# Tuning an antibody Fv against bacterial ribosomal protein uL30

The target is uL30, a protein of the large subunit of the bacterial ribosome. The site is a mostly helical surface with adjoining strands and loops, where hydrophobic side chains sit among polar and charged ones.

Target sequence: MAETPASLRITLVRSPIGNTERQKATARALGLRRLNQVVDQPDNPAVRGMIFRIQHLLRVESATEGRDQGPSTKGKRDEHA

Starting antibody Fv: VH: QVQLQESGPGLVKPSETLSLTCTVSGFSIYLYFFHWVRQAPGKGLEWLGVIDVDGNTEYNTPFTSRLTISVDTSKNQFSLKLSSVTAADTAVYYCARSFFSEFYHWGQGTLVTVSS VL: EIVLTQSPDFQSVTPKEKVTITCRASQSIGNDVHWYQQKPDQSPKLLIKHANELASGIPSRFSGSGSGTDFTLTINSLEAEDAATYYCQQIQDLLRTFGQGTKLEIK

The predicted pose of the binder on its target:
């Protein structure tokens, strides 16, 4: 059984108005078309690159937990070990 | 636990390039961003820029012509090069890791002095 | 460019009293503010995220409030170990800029 990449829950929390056309297109490529819309996406380099470029418009969290746990949580999901 | 440690020369001559490396232990490659932040003596924090594990970067506007941040995931390192330094670049330099916007993990900082 | 202006720059404070520090943004930034504490000779430590969410492990005497352009960090019953410099940080755009800092010292 192939290991499934972790899922990311991505919310568009700020309007893209005032951002470049490339940044607006990136939001659409992530599937985000409306303010406060939530999408689930795989955690891979393509998705990470899109998130990086418009991270200021987004809130991102684990799809399984619903919210980021922060650095005091050292669960194995974050560690290669 | 994640730990970050800055390393590099503590003294750099004016007009030369300041070069620092941050070594990350306990490395995770998912959704973490790696930052450089500096603090001139007696002054506040100044964010310089960010890189991710895939090599994507963004720099603070005043530094776009002088700053290069790079990553070497095989060595768990990311690096800073700041060209054409002056005394104004004397500062404690911190590396930090963020989960998106939250800077949870910081290095201890390293003082770099720009002097003849 | 988003500029954050903190007030005051410096404050002498007495233990057990309530302390309020403000941060004003040059444009509306929603709740896109984090607060950090930096004790002498230490690295910064995250206190408050998204204007009002207490970071993990931070004592409940710390709280944050505000939205838009005006943000407040409150220490409800100051402890001696709270003597530090406090920074707000905007997270509205990719340029993770900081306010100039507010230094608290014990009287």
């Amino acid at each position: 059984m192939a290991e499934t990449p972790a899922s990311l829950r991505i919310t568009l929390v700020r309007s893209p108005i005032g951002n470049t056309e490339r940044q607006k297109a990136t939001a659409r490529a992530l599937g985000l078309r409306r303010l406060n819309q939530v999408v689930d996406q795989p955690d891979n380099p393509a998705v990470r690159g899109m998130i990086f470029r418009i991270q200021h418009l987004l809130r991102v969290e684990s799809a399984t937990e619903g919210r980021d746990q922060g650095p005091s949580t050292k669960g194995k999901r974050d560690e290669h070990a | 636990q994640v730990q970050l440690q800055e390393s590099g020369p503590g003294l750099v001559k004016p007009s030369e390039t300041l070069s620092l490396t941050c070594t990350v232990s306990g490395f995770s490659i998912y959704l973490y961003f790696f930052h450089w932040v500096r603090q001139a003596p007696g002054k506040g924090l100044e964010w310089l820029g960010v890189i991710d594990v895939d090599g994507n970067t963004e720099y603070n506007t005043p530094f776009t012509s002088r700053l290069t941040i790079s990553v070497d995931t095989s060595k768990n390192q990311f690096s800073l090069k700041l060209s054409s330094v002056t005394a104004a670049d004397t500062a404690v330099y911190y590396c930090a890791r963020s989960f998106f916007s939250e800077f949870y993990h910081w290095g201890q900082g390293t003082l770099v002095t720009v002097s003849s | 460019e988003i500029v954050l202006t903190q007030s005051p720059d410096f404050q002498s404070v007495t233990p057990k009293e309530k302390v309020t520090i403000t941060c004003r943004a040059s444009q509306s930034i929603g709740n896109d503010v984090h607060w950090y504490q930096q004790k002498p000779d230490q690295s910064p430590k995250l206190l408050i995220k998204h204007a009002n969410e207490l970071a993990s492990g931070i004592p409940s005497r710390f709280s944050g409030s505000g939205s838009g352009t005006d943000f407040t960090l409150t220490i409800n019953s100051l402890e001696a170990e709270d003597a530090a410099t406090y920074y707000c940080q905007q997270i509205q755009d990719l340029l993770r800029t900081f306010g100039q800092g507010t230094k608290l010292e014990i009287k």

All the structures and binding effects here are computed by a structure prediction model, and none has been measured at the bench. Residues are numbered sequentially along each chain, without an antibody numbering scheme. Each trial is built on and compared with the baseline, the best design so far.

## The CDR-H1 and CDR-H2 loops

Trial 1 puts glutamine in place of heavy-chain Asn56, in CDR-H2, and predicted binding is weaker. The substitution keeps the amide but moves it one methylene farther out. Neither this variant nor the starting design docks reliably, so there are no contacts to explain the difference.

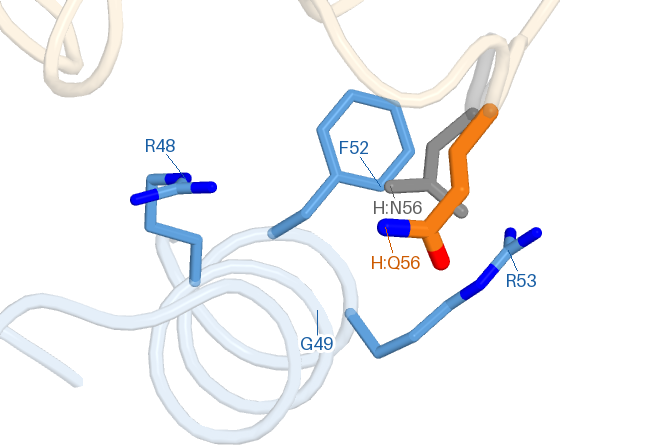
Glutamine (orange) in place of heavy-chain Asn56 (gray), with target Arg48, Gly49, Phe52 and Arg53 in blue. Only one of the repeated predictions is pictured each time, with dashes for its possible hydrogen bonds; the text counts only contacts that most of the models share.

Trial 2, with tyrosine in place of heavy-chain Phe33 in CDR-H1, comes out behind in the prediction. The ring gains a hydroxyl, which is costly to bury without a partner, but the docking is too uncertain to say whether that happens here.

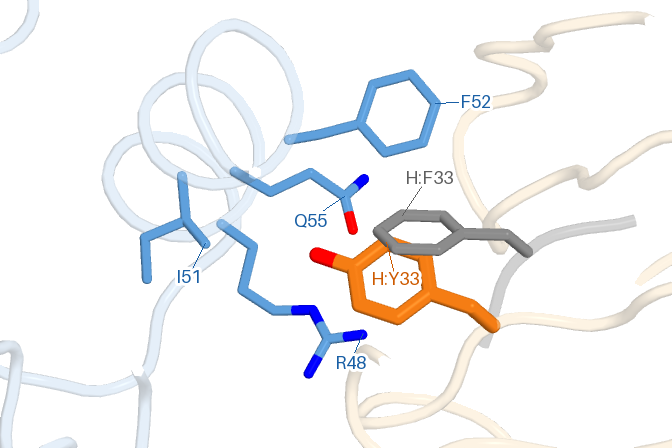
Tyrosine in place of heavy-chain Phe33, with target Arg48, Ile51, Phe52 and Gln55.

Trial 3 combines glutamate in place of heavy-chain Asn56 with tyrosine in place of light-chain Asp93, in CDR-L3, and is expected to be a weaker binder. One loop gains a negative charge while the other trades one for a ring. No dependable binding mode emerges, and the two effects cannot be separated.

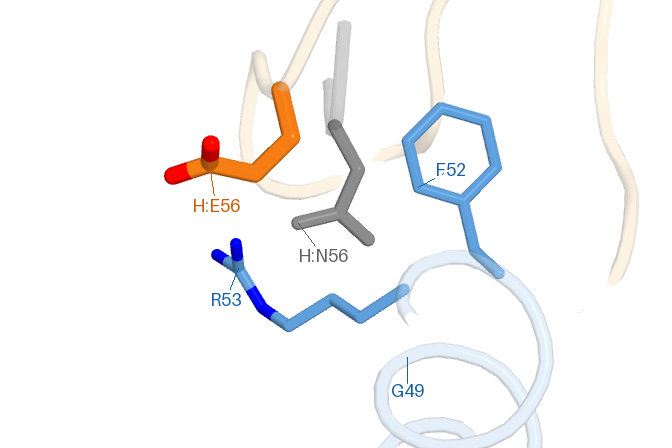
Glutamate in place of heavy-chain Asn56, with target Gly49, Phe52 and Arg53.

In trial 4, asparagine in place of heavy-chain Phe33 leaves predicted binding about the same, and the baseline keeps its phenylalanine. Exchanging a ring for a small amide is a big chemical change, but a tie between two unsettled complexes says little about what the ring could contribute.

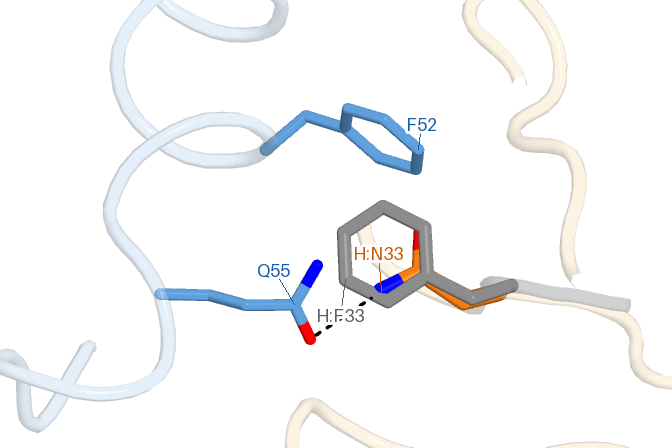
Asparagine in place of heavy-chain Phe33, with target Phe52 and Gln55.

Trial 5 has aspartate in place of heavy-chain Glu58, in CDR-H2, and predicted binding is weaker. The charge is unchanged, so the shorter reach may matter, although the model offers no trustworthy contacts to confirm it.

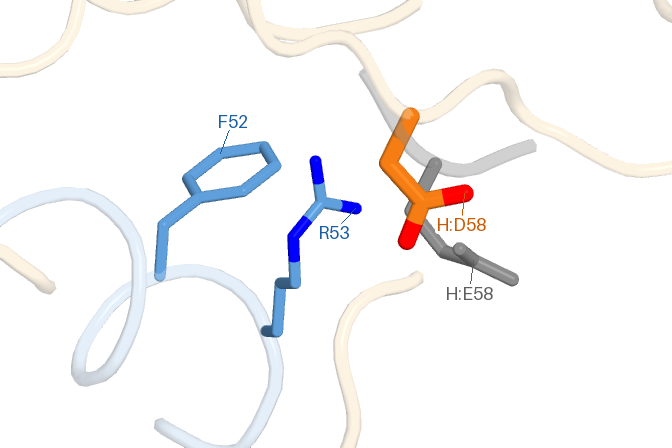
Aspartate in place of heavy-chain Glu58, with target Phe52 and Arg53.

## CDR-H2 and the light-chain loops

Trial 6 puts threonine in place of heavy-chain Asn56 and phenylalanine in place of light-chain Asp32, in CDR-L1. The pair comes out behind in the prediction. It introduces a branched side chain and exchanges a charge for a hydrophobic ring, but with the Fv's placement unresolved, the cause is unclear.

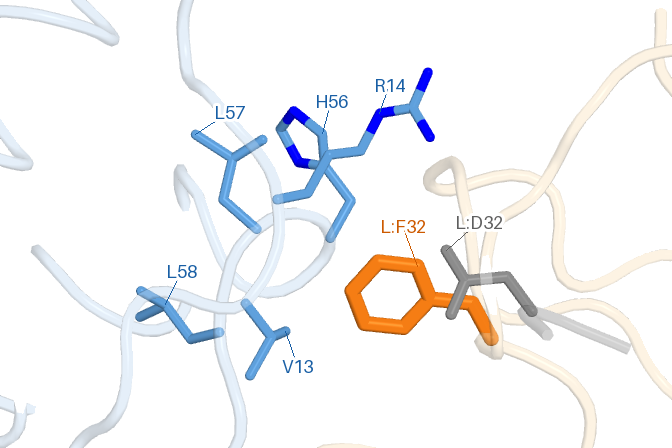
Phenylalanine in place of light-chain Asp32, with target Val13, Arg14, His56, Leu57 and Leu58.

With serine in place of heavy-chain Asp52 in CDR-H2 and proline in place of light-chain Arg96 in CDR-L3, trial 7 is expected to be a weaker binder. Both substitutions remove a charge, and proline also restricts the backbone. Either could be responsible, and the docking remains uncertain.

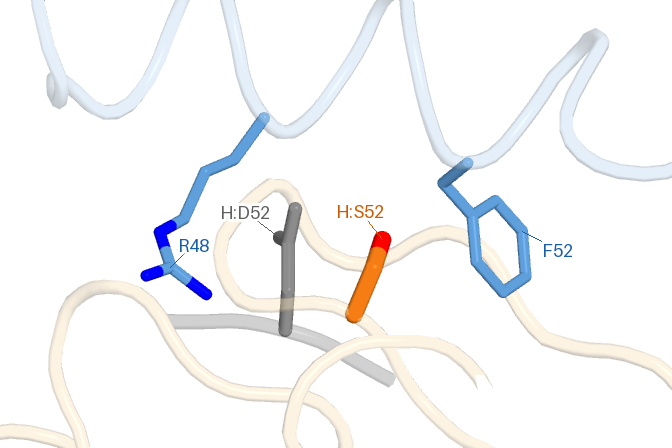
Serine in place of heavy-chain Asp52, with target Arg48 and Phe52.

Trial 8 places asparagine in place of light-chain Leu94, in CDR-L3, and predicted binding is weaker. The side chains are similar in size, so lost hydrophobic character is a plausible cause, though this is inferred from chemistry alone.

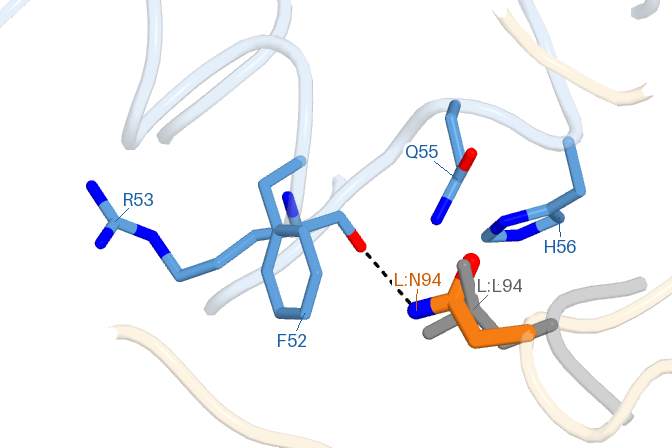
Asparagine in place of light-chain Leu94, with target Phe52, Arg53, Gln55 and His56.

Trial 9, with arginine in place of heavy-chain Glu58 and glutamine in place of heavy-chain Tyr104 in CDR-H3, comes out behind in the prediction. A positive charge might suit this arginine-rich site poorly, but a ring is lost too, and no reliable complex distinguishes the explanations. The starting design is still the baseline.

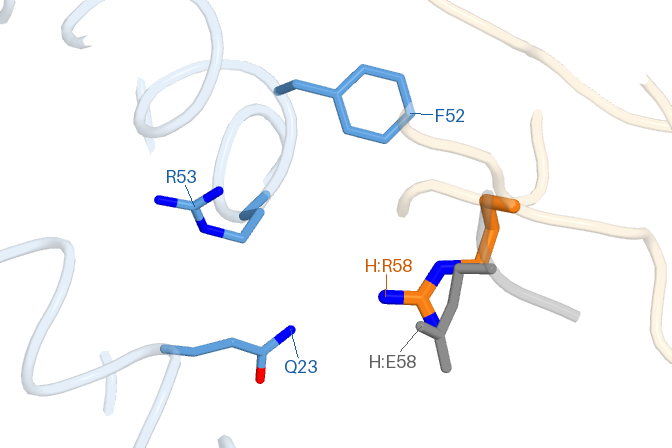
Arginine in place of heavy-chain Glu58, with target Gln23, Phe52 and Arg53.

## The helical face around target Arg48 and Phe52

Trial 10 puts serine in place of heavy-chain Tyr30, in CDR-H1, and asparagine in place of light-chain Gln92, in CDR-L3. Predicted binding is stronger, and both substitutions enter the baseline.

The previously unsettled Fv now adopts a well-defined position. Heavy-chain Ser30 hydrogen-bonds to target Asp43 and rests against target Arg48, while light-chain Asn92 only grazes target His56. A small hydroxyl side chain may fit this charged spot more easily than a bulky tyrosine, but the gain belongs to the pair, since neither substitution is tested alone.

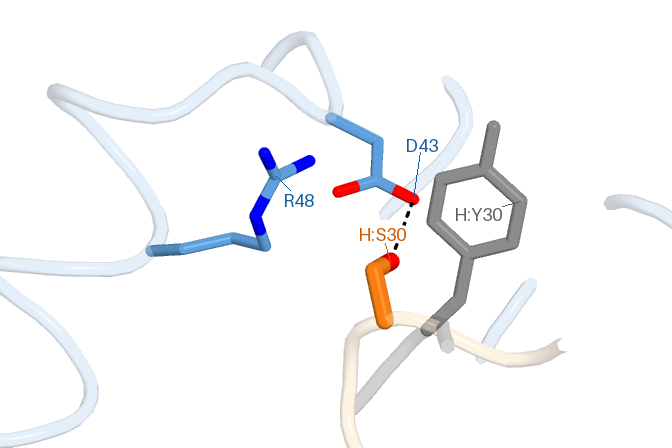
Serine in place of heavy-chain Tyr30, with target Asp43 and Arg48.

Trial 11, with glycine in place of heavy-chain Glu58, is expected to be a weaker binder than this new baseline. The glutamate lies against target Phe52, which glycine hardly reaches. The Fv also moves: heavy-chain Ser30 leaves target Arg48, heavy-chain Phe100 leaves target Ile51, and the salt bridge from heavy-chain Arg97 to target Asp68 breaks. Together with the aspartate result, this suggests that glutamate's length helps seat CDR-H2.

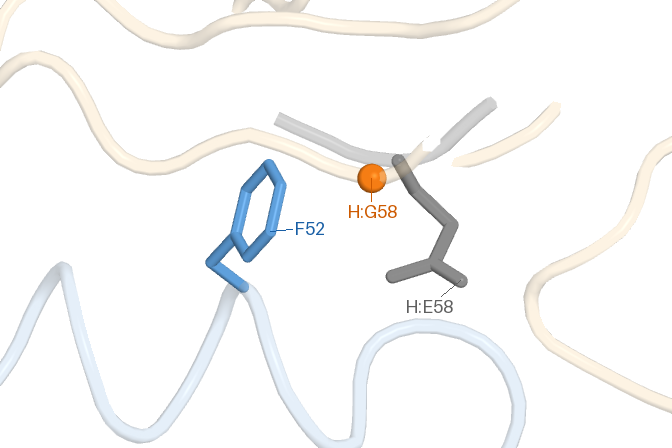
Glycine in place of heavy-chain Glu58, with target Phe52.

In trial 12, tyrosine in place of heavy-chain Phe33 accompanies serine in place of light-chain Gly30, in CDR-L1, and predicted binding is weaker. In the baseline, the phenylalanine sits against target Phe52 and Gln55, while the glycine has no consistent contact. The variant no longer docks reliably. A poorly accommodated tyrosine hydroxyl would fit both this result and trial 2, although the serine may contribute.

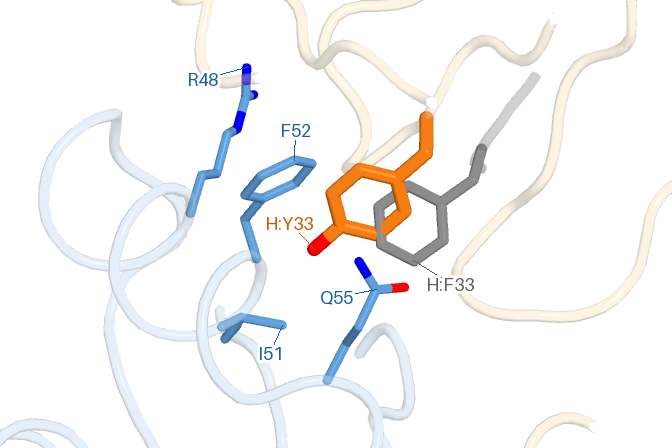
Tyrosine in place of heavy-chain Phe33, with target Arg48, Ile51, Phe52 and Gln55.

## CDR-H3 and its surroundings

Trial 13 has histidine in place of heavy-chain Arg97, in CDR-H3, and comes out behind in the prediction. Arginine forms a salt bridge with target Asp68, whereas the shorter, mostly neutral histidine finds no lasting partner.

As the Fv shifts, heavy-chain Phe33 picks up target Ile51 and heavy-chain Phe100 picks up target Arg59. However, heavy-chain Ser30 loses target Asp43 and Arg48, and heavy-chain Phe99 loses target Pro71. The cost may lie in this wider rearrangement as much as in the salt bridge.

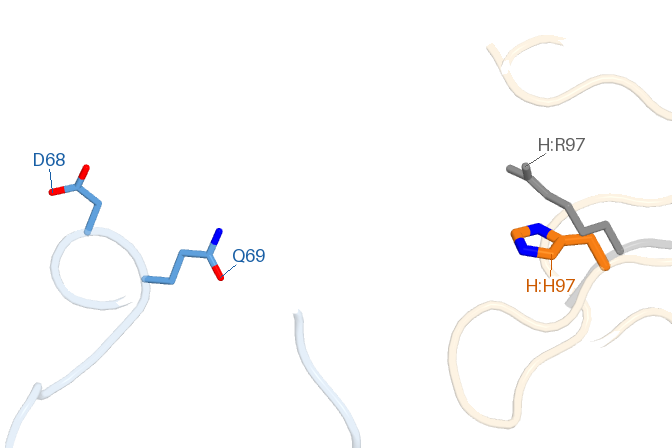
Histidine in place of heavy-chain Arg97, with target Asp68 and Gln69.

Trial 14 pairs serine in place of heavy-chain Asp52 with asparagine in place of heavy-chain Ser101, in CDR-H3. It comes out roughly level in the prediction, so neither is kept.

Serine lies against target Phe52 as aspartate does, and the asparagine brushes target Gln55 and His56 from a position that had no consistent contact. The Fv moves, bringing heavy-chain Tyr104 onto target His80 and light-chain Leu94 onto target Arg53. Meanwhile, heavy-chain Arg97 and His105 lose target Asp68 and Gln69, respectively. These gains and losses may simply cancel.

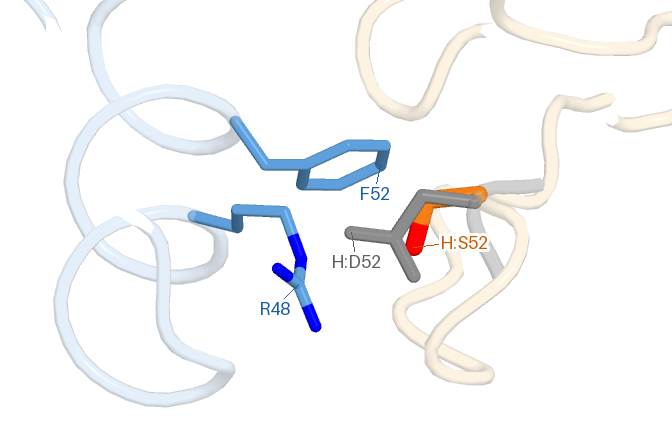
Serine in place of heavy-chain Asp52, with target Arg48 and Phe52.

Trial 15 puts asparagine in place of heavy-chain Phe100, in CDR-H3. Predicted binding is far stronger, and this design becomes the baseline.

Phenylalanine lies against target Ile51, Gln55 and Val60. Asparagine instead rests on target Arg59 and hydrogen-bonds to the backbone of target Val60. The Fv readjusts so that heavy-chain Leu31 also meets Val60, while heavy-chain Arg97 and His105 let go of target Asp68 and Gln69.

A likely explanation is that the amide satisfies a backbone group on the target's strand, which a phenyl ring cannot do, while leucine supplies the hydrophobic contact. The salt bridge to target Asp68 appears dispensable in this arrangement.

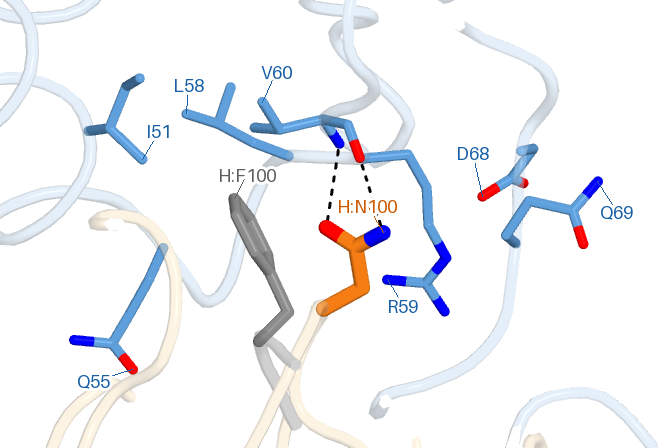
Asparagine in place of heavy-chain Phe100, with target residues including Ile51, Gln55, Arg59 and Val60.

## The interface as a whole

The best design is the one from trial 15. It carries heavy-chain Ser30 and Asn100 with light-chain Asn92, has a confidently modelled interface, and is expected to be a far stronger binder than the start.

Final sequence: VH: QVQLQESGPGLVKPSETLSLTCTVSGFSISLYFFHWVRQAPGKGLEWLGVIDVDGNTEYNTPFTSRLTISVDTSKNQFSLKLSSVTAADTAVYYCARSFNSEFYHWGQGTLVTVSS VL: EIVLTQSPDFQSVTPKEKVTITCRASQSIGNDVHWYQQKPDQSPKLLIKHANELASGIPSRFSGSGSGTDFTLTINSLEAEDAATYYCQQINDLLRTFGQGTKLEIK

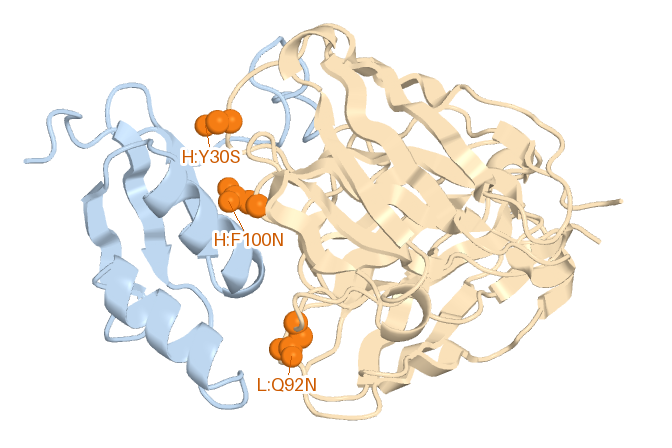
The whole final complex, with the target pale blue, the binder pale orange and the side chains that differ from the start as orange spheres.

The predictions favor compact polar side chains at two heavy-chain positions. The clearest case is asparagine at 100, bonding to the backbone of target Val60. The other is serine at 30, beside target Asp43 and Arg48. Its evidence is shared with light-chain Asn92, which hydrogen-bonds to target Arg14 in the final model.

Target Phe52 is the hub, surrounded by heavy-chain Phe33, Val50, Asp52, Asn56 and Glu58. Leucines extend the packing, with heavy-chain Leu31 against target Leu8 and Val60, and light-chain Leu94 against target Gln55 and His56.

Around this core, the model pairs acids with the target's arginines: heavy-chain Asp54 with Arg48, heavy-chain Glu58 with Arg53, and light-chain Asp32 with Arg14. Light-chain His50 and Arg96 add hydrogen bonds to target Arg59 and Gln55, respectively. Most of these residues are never changed alone, so their individual worth is uncertain.

On the heavy chain, the predictions argue against tyrosine at 33, glutamine at 56, aspartate or glycine at 58, and histidine at 97; on the light chain, against asparagine at 94. Overall, they favor keeping the packing around target Phe52 and the acids beside its neighbouring arginines, with small hydrogen-bonding side chains facing target Asp43 and the backbone of target Val60.